Fitting an antibody to an ArnR1-like winged helix domain

A surface that mixes exposed aromatic rings with polar side chains sets a binder two tasks at once: it has to cover the rings, and it has to replace the hydrogen bonds that nearby groups lose when water is pushed aside. This was the problem posed by a largely helical site on an ArnR1-like winged helix-turn-helix domain-containing protein from unclassified Nitrososphaerota.

Target sequence: MNPRSRTDIAAQILQAASESITRTSAMYNAFVSYDQLKEYLTILTENGLLEYDRQLQTYRTTEKGLMFVRAYHDPEKHLVKMPQ

Starting antibody Fv: VH: EVQLQESGPSLVKPSQTLSLTCSVTGDDITRNFWSWIRKFPGNKLEYMGYINFGGDTNYHPSLKSRISITRDTSKNQYYLQLNSVTTEDTATYYCASFPKSVWGAGTTVTVSS VL: DIVLTQSPATLSVTPGDSVSLSCRASQSVERELHWYQQKSHESPRLLIKYVSQSVSGIPSRFSGSGSGTDFTLSINSVETEDFGMYFCQQTFPRQSTFGGGTKLEIK

Predicted starting complex, target first:
């Protein structure tokens, strides 16, 4: 099996966070190291694909993030790339 | 409301396979991750493993050679299979959803000849 | 494996006392530390999540503190309904573990 790309991992996190999730749930779903997860959550949040609720300490995929996930799964579109 | 309910045998003979079902209502098992936990006599809890959103599993290292967690998304159920049981596997088995922290009532399984 | 050591194993108190239960991790679990209560013949009940976050429906007399490896559950003015077992759980990394428990009993 081929290793997951950064875009693959981002899509998995965004799809899991379509209903608000904690960092724990993201960790258990994405199968990356804890340091890598923190990096993904930071990048996705800074790029507006994910939003963080400080009161609940949860992450939720934004409308922009849902569009990213739809494009990722569309066989007729060019492969989307995780922002840096 | 989310509800989880365990089902399966209450008595299993040594060397056999323990098979349990968790029936989930009020939530979709393809979202988040779903766990099996057991409580031994003497009140020790063990996190056995989980199945996640994508159907991937992760198991307690001491159980990895004989545990399997699977699911049937059409029935909204997930399953525990524990092979080659011994009397040391006698415990109350729980299914649970995290982070919502919803637990089934638990089912006591005795391993005895 | 991350070992969680709870102390004391048993805590005998009179209703109205304030108590602290300790959970020590063998290595840092960051803030991935949660507290449960389990009464006889019941499933575990989440009291405190992520070290110190309150949980809906849990009385405010329960609070948590700590970080890294040392964590405390505090019960301010114990009530008769609070007697039972208390467990800590860590969820860092993907190999969650539980502590051995503290039994809170009437003196």
């Amino acid at each position: 099996m081929n290793p997951r790309s950064r875009t693959d991992i981002a899509a998995q996190i965004l799809q899991a966070a379509s209903e608000s999730i904690t960092r724990t749930s993201a960790m258990y779903n994405a199968f990356v190291s804890y340091d890598q997860l923190k990096e993904y959550l930071t990048i996705l949040t800074e790029n507006g694909l994910l939003e963080y609720d400080r009161q609940l300490q949860t992450y939720r995929t934004t409308e922009k993030g849902l569009m990213f996930v739809r494009a990722y799964h569309d066989p007729e579109k060019h492969l989307v790339k995780m922002p840096q | 409301e989310v509800q989880l309910q365990e089902s399966g045998p209450s008595l299993v003979k040594p060397s056999q396979t323990l098979s349990l079902t968790c029936s989930v209502t009020g939530d979709d098992i393809t979202r988040n991750f779903w766990s099996w936990i057991r409580k031994f006599p003497g009140n020790k809890l063990e996190y056995m493993g989980y199945i996640n959103f994508g159907g991937d599993t992760n198991y307690h290292p001491s159980l990895k050679s004989r545990i399997s967690i699977t699911r049937d998304t059409s029935k909204n159920q997930y399953y525990l299979q524990l092979n080659s049981v011994t009397t040391e596997d006698t415990a109350t088995y729980y299914c649970a959803s995290f982070p919502k922290s919803v637990w089934g009532a638990g089912t006591t399984v005795t391993v005895s000849s | 494996d991350i070992v969680l050591t709870q102390s004391p194993a048993t805590l005998s108190v009179t209703p109205g006392d304030s108590v602290s239960l300790s959970c020590r991790a063998s290595q840092s679990v960051e803030r991935e530390l949660h507290w449960y209560q389990q009464k006889s013949h019941e499933s575990p009940r989440l009291l405190i999540k992520y070290v110190s976050q309150s949980v809906s429906g849990i009385p405010s007399r329960f609070s948590g503190s700590g970080s890294g490896t040392d964590f405390t559950l505090s019960i301010n003015s114990v009530e008769t309904e609070d007697f039972g077992m208390y467990f800590c759980q860590q969820t860092f990394p993907r190999q969650s573990t539980f502590g051995g428990g503290t039994k809170l009993e009437i003196k």

Every structure and binding outcome here came from computation, not from measurement. Numbering runs sequentially along each chain; antibody residues are labelled heavy or light, and all others belong to the target.

In the starting model, heavy F33, heavy Y50 and light R94 gathered around target Y28, while heavy N52 and heavy F53 engaged N29. Light E32 and light Y50 hydrogen-bonded to T24, and heavy R31 formed a salt bridge with E19. This design was the first lead, and each mutant was built from the current lead and compared with it.

1. Due to heavy N32E, light E32D and light P93N, the predicted interaction was undermined. Light E32 had hydrogen-bonded to T24 and the light P93 backbone to Y28, while heavy N32 only grazed S25 and N29. A shorter aspartate might fall short of T24, but the mutant could not be placed reliably, and no single change could be blamed.

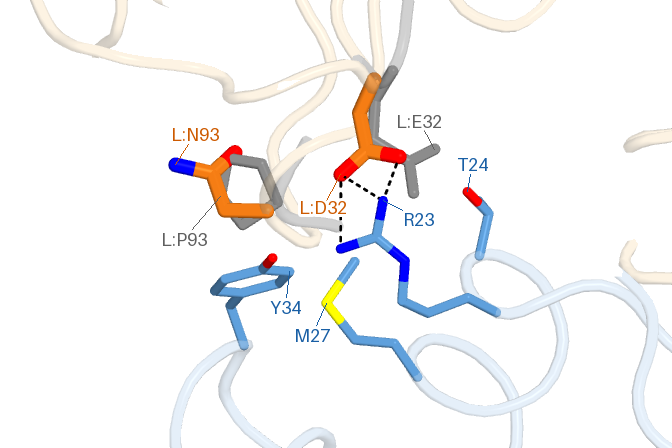
Light E32D and light P93N near target R23, T24, M27 and Y34, with old side chains in gray, new ones in orange and target residues in blue. Only one of the repeated predictions is pictured each time, with dashes for its possible hydrogen bonds; the text goes by what most predictions agree on, which may be fewer bonds.

2. As for light S96K, the antibody ended up binding worse in the prediction. The small serine had sat at the very edge of Y28. The mutant's position was uncertain, but a long, charged lysine may have been hard to accommodate beside that ring.

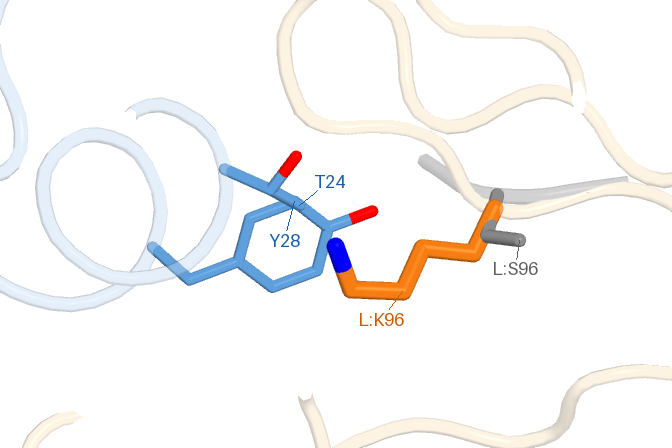
Light S96K, overlaid on the earlier pose, near target T24 and Y28.

3. The heavy F33N mutant was expected to bind the target less avidly than the current lead. The phenylalanine, in CDR-H1, had rested against S25 and Y28. No dependable structure emerged, though a small, polar amide would plausibly be a poor cover for a tyrosine ring.

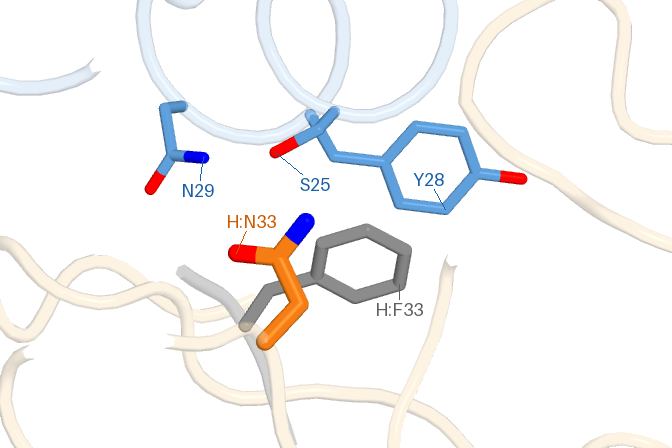
Heavy F33N, overlaid on the earlier pose, near target S25, Y28 and N29.

4. Light Q53L and light T91D: predicted binding deteriorated versus the current lead. Light Q53 had hydrogen-bonded to Q57, which a leucine side chain cannot do. Light T91 had lain against T24 with its backbone bonded to Y28, so aspartate there risked burying a charge. Without a trustworthy pose, either explanation remained possible.

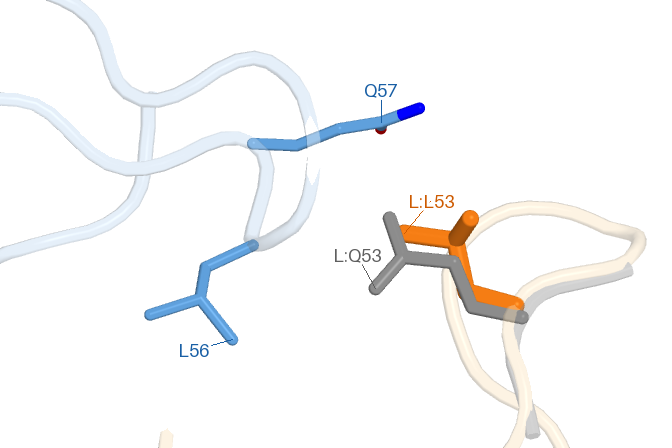
Light Q53L, overlaid on the earlier pose, near target L56 and Q57.

5. Heavy R31Y, N52H and D56F likely made the antibody a looser binder than the current lead, according to the prediction. Tyrosine could not reproduce the arginine's salt bridge with E19. Heavy N52 had bonded to the backbone of Y28 and N29, and heavy D56 had touched F31. The new contacts could not be established, and the starting design remained the lead.

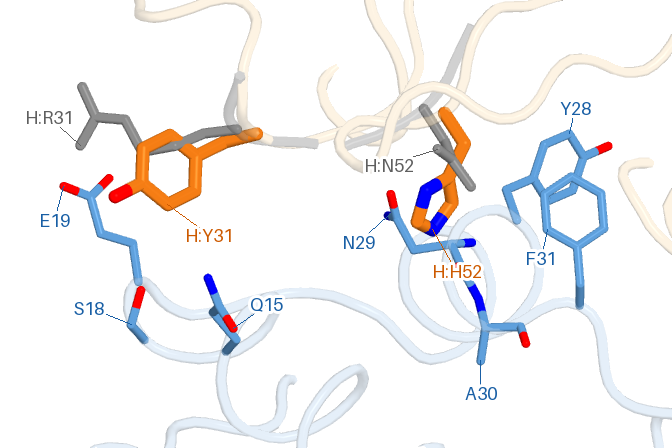
Heavy N52H and heavy R31Y, overlaid on the earlier pose, with target residues including E19, Y28 and N29.

6. Due to heavy F33I and light R31N, the modelled interaction was greatly reinforced, and this mutant became the lead. Isoleucine kept the contact with Y28 but gave up S25. In CDR-L1, where arginine had lacked a steady partner, asparagine hydrogen-bonded to Q57. That bond may have helped, although the changes were not tested separately, and backbone hydrogen bonds linking heavy N52 to N29 and light P93 to Y28 disappeared.

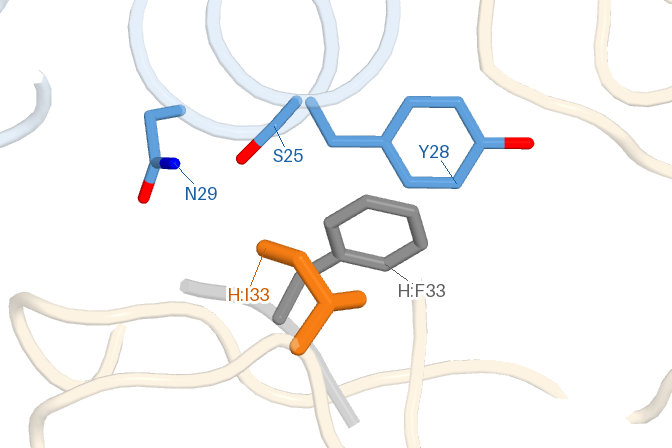
Heavy F33I beside target S25, Y28 and N29.

7. As for heavy T57S with light E32K, the antibody ended up with far worse predicted binding. Heavy T57 had only brushed F31, whereas light E32 had both touched and hydrogen-bonded to T24. No reliable pose was found, but the charge reversal was the likelier cause, since lysine cannot accept a hydrogen bond and would bring positive charge near R23.

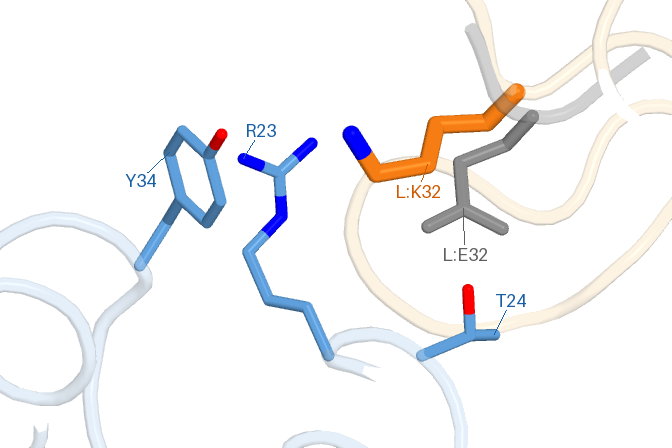
Light E32K, overlaid on the earlier pose, near target R23, T24 and Y34.

8. The mutant with heavy I33V, heavy F53L and light Y50S was expected to bind less avidly than the current lead. Valine still met Y28, and leucine preserved the contacts with A16 and N29 while adding Q15. Serine, however, lost the tyrosine's contact with T22 and its hydrogen bond to T24. That was the most visible loss, though not necessarily the only cost.

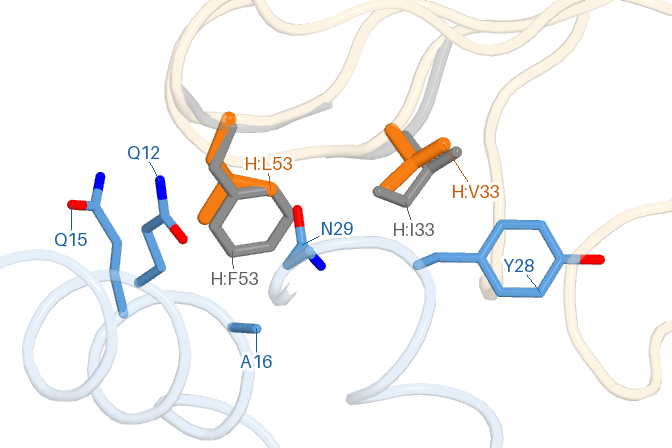
Heavy F53L and heavy I33V near target Q15, A16, Y28 and N29, with the old binder overlaid on the new pose.

9. Light Y50Q and light R94Y: computed binding deteriorated sharply versus the current lead. Glutamine kept the bond to T24 but no longer covered T22. Tyrosine reproduced the arginine's contacts with M27, Y28 and F31 and its bonds to the M27 and V32 backbone. Elsewhere, heavy N52 lost its bond to the Y28 backbone and heavy N58 left F31. These modest shifts did not fully explain so large a drop.

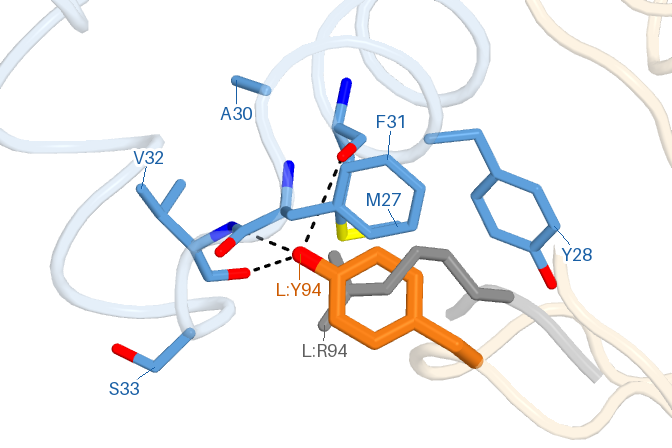
Light R94Y among target M27, Y28, F31 and V32.

10. Heavy Y50D and light R94L likely made the antibody a much looser binder than the current lead, as modelled. Both original residues had pressed against Y28 and F31 while hydrogen-bonding to the target backbone. The mutant could not be positioned with confidence, but aspartate lacks the broad ring and leucine lacks side-chain donors, so each probably failed at part of that double job.

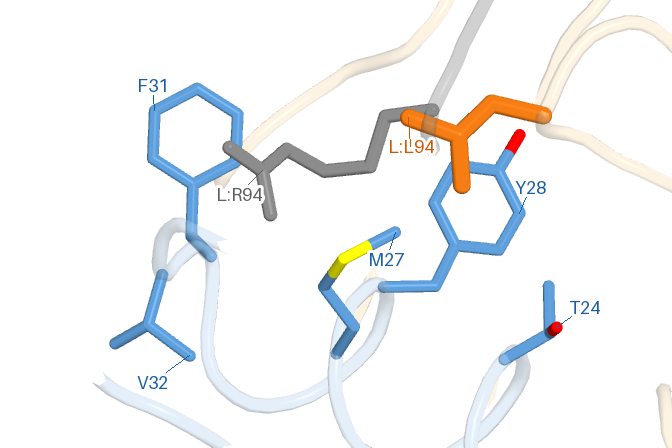
Light R94L near target M27, Y28, F31 and V32.

11. Due to heavy I33V alone, the predicted interaction was undermined. Both side chains touched Y28, so the partner stayed the same. Valine is one carbon smaller and presumably filled the space less well, which suggested that it had also cost something in mutant 8.

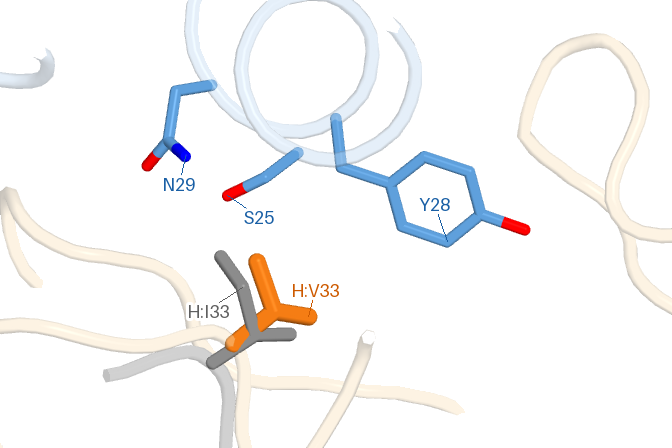
Heavy I33V beside target S25, Y28 and N29.

12. As for heavy I33Y, Y50M and N52S, the antibody ended up binding far worse in the calculation. The original residues had together covered Y28, N29 and F31, with heavy Y50 and heavy N52 bonded to the Y28 backbone. Methionine has no hydroxyl and serine has less reach, so those bonds may have been lost, but there was no credible pose to confirm it.

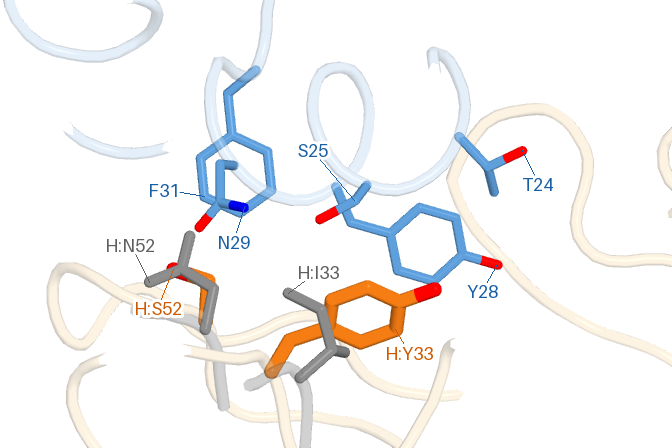
Heavy I33Y and heavy N52S, overlaid on the earlier pose, near target S25, Y28, N29 and F31.

13. The mutant with light E30D, E32R and F92Y was expected to bind far less avidly than the current lead. Light E30 and light F92 had leaned on Y34, and light E32 had bonded to T24. The new arrangement was unresolved. As in mutant 7, a positive charge near R23 was a reasonable suspect, again without a separate test.

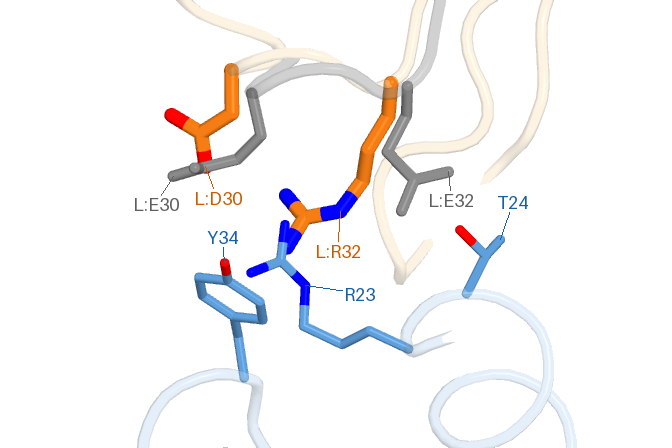
Light E32R and light E30D, overlaid on the earlier pose, near target R23, T24 and Y34.

14. Light P93N: predicted binding improved over the current lead, and the change was carried forward. Proline had touched M27, whereas asparagine bonded to Y28 through its backbone. Light T91 lost its own bond to Y28 but regained contact with T24, light R94 lost its bond to M27, and heavy N52 recovered its bond to N29. Removing proline may have let CDR-L3 settle differently. Mutant 1 had included the same change, a reminder that a losing combination can hide a useful member.

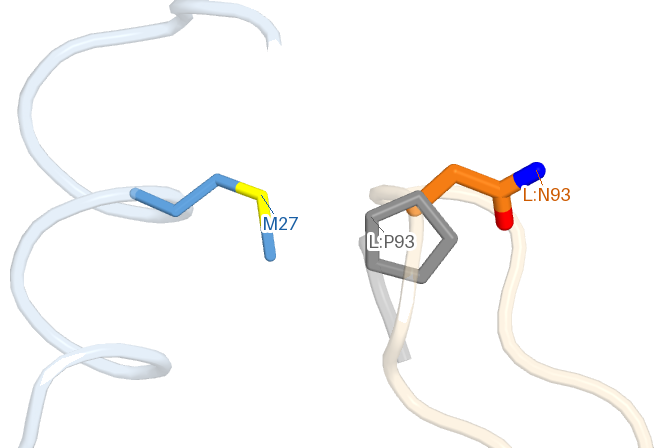
Light P93N beside target M27.

15. Heavy F98L, light Y50N and light N93Y likely made the antibody a looser binder than the current lead, by the prediction. Leucine still touched T24 and Y28, and light Y93 kept the backbone bond to Y28. Light N50 lost the bond to T24 and merely skimmed R23 and Q57, making it the most plausible source of the decline.

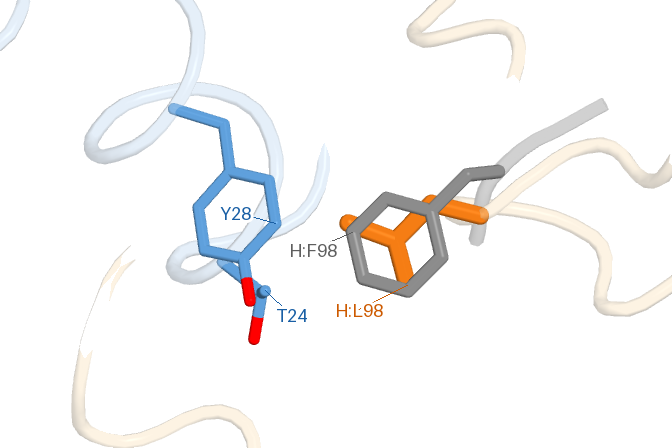
Heavy F98L beside target T24 and Y28.

16. Due to heavy I33F, heavy G54Q and light F92Y, the computed interaction was reinforced, and all three entered the lead. The restored phenylalanine spanned S25, Y28 and N29, where isoleucine had met only Y28. Glycine had scarcely reached N29, but glutamine extended to hydrogen-bond with Q12. Light Y92 stayed against Y34. Broader packing and the new bond could both have contributed.

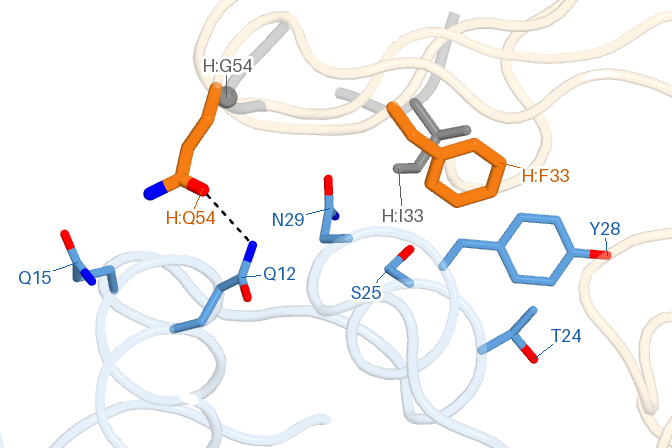
Heavy I33F and heavy G54Q with target residues including Q12, S25, Y28 and N29.

17. As for light E30W with light Y50T, the antibody ended up with far worse modelled binding. Despite its size, tryptophan made only glancing contact with Y34, against which glutamate had rested. Threonine lost the tyrosine's contact with R23 and its bond to T24. A new bond from light T91 to T24 apparently did not compensate.

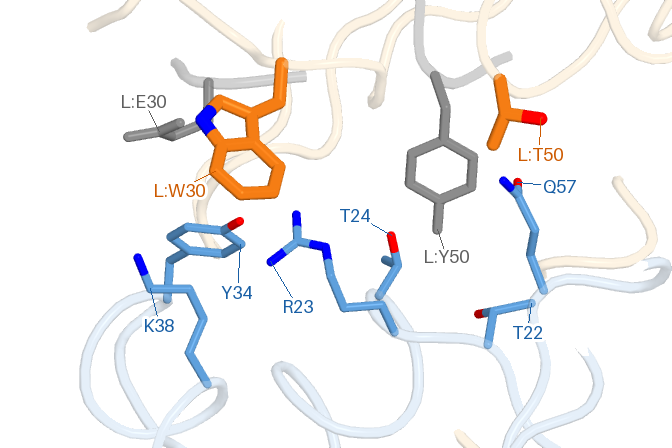
Light Y50T and light E30W with target residues including R23, T24, Y34 and Q57.

Mutant 16 was the best design overall, with far better predicted binding than the start. It carried heavy G54Q and light R31N, F92Y and P93N, while heavy position 33 had returned to phenylalanine.

Final sequence: VH: EVQLQESGPSLVKPSQTLSLTCSVTGDDITRNFWSWIRKFPGNKLEYMGYINFQGDTNYHPSLKSRISITRDTSKNQYYLQLNSVTTEDTATYYCASFPKSVWGAGTTVTVSS VL: DIVLTQSPATLSVTPGDSVSLSCRASQSVENELHWYQQKSHESPRLLIKYVSQSVSGIPSRFSGSGSGTDFTLSINSVETEDFGMYFCQQTYNRQSTFGGGTKLEIK

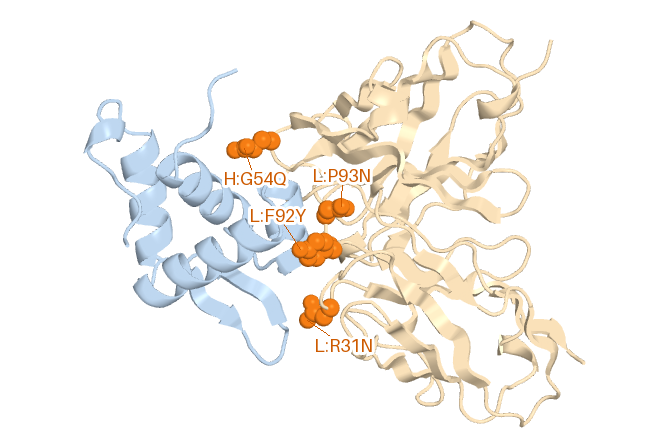
The final complex, with the target in pale blue, the antibody in pale orange and side chains that differ from the start as orange spheres.

The predictions favored a binder that enclosed target Y28 and F31 while hydrogen-bonding to the nearby backbone. Heavy Y50 and light R94 did both jobs, with heavy N52 and heavy F53 holding N29 alongside. Heavy position 33 suited a sizeable hydrophobic residue, phenylalanine or isoleucine, and fared worse with valine or asparagine. At light position 93, asparagine was preferred to proline.

Around R23 and T24, the favored designs kept an acid at light position 32 and a tyrosine at light position 50. In the final model both bonded to T24, and light E32 also formed a salt bridge with R23. Every mutant that replaced either fared worse, although always alongside other changes. Polar pairs completed the interface: heavy R31 with E19, heavy Q54 with Q12, light N31 now with R23, and light Q53 with Q57. The predictions argued against adding positive charge at light positions 32 or 96, shrinking light Y50, or stripping hydrophobic cover from Y28.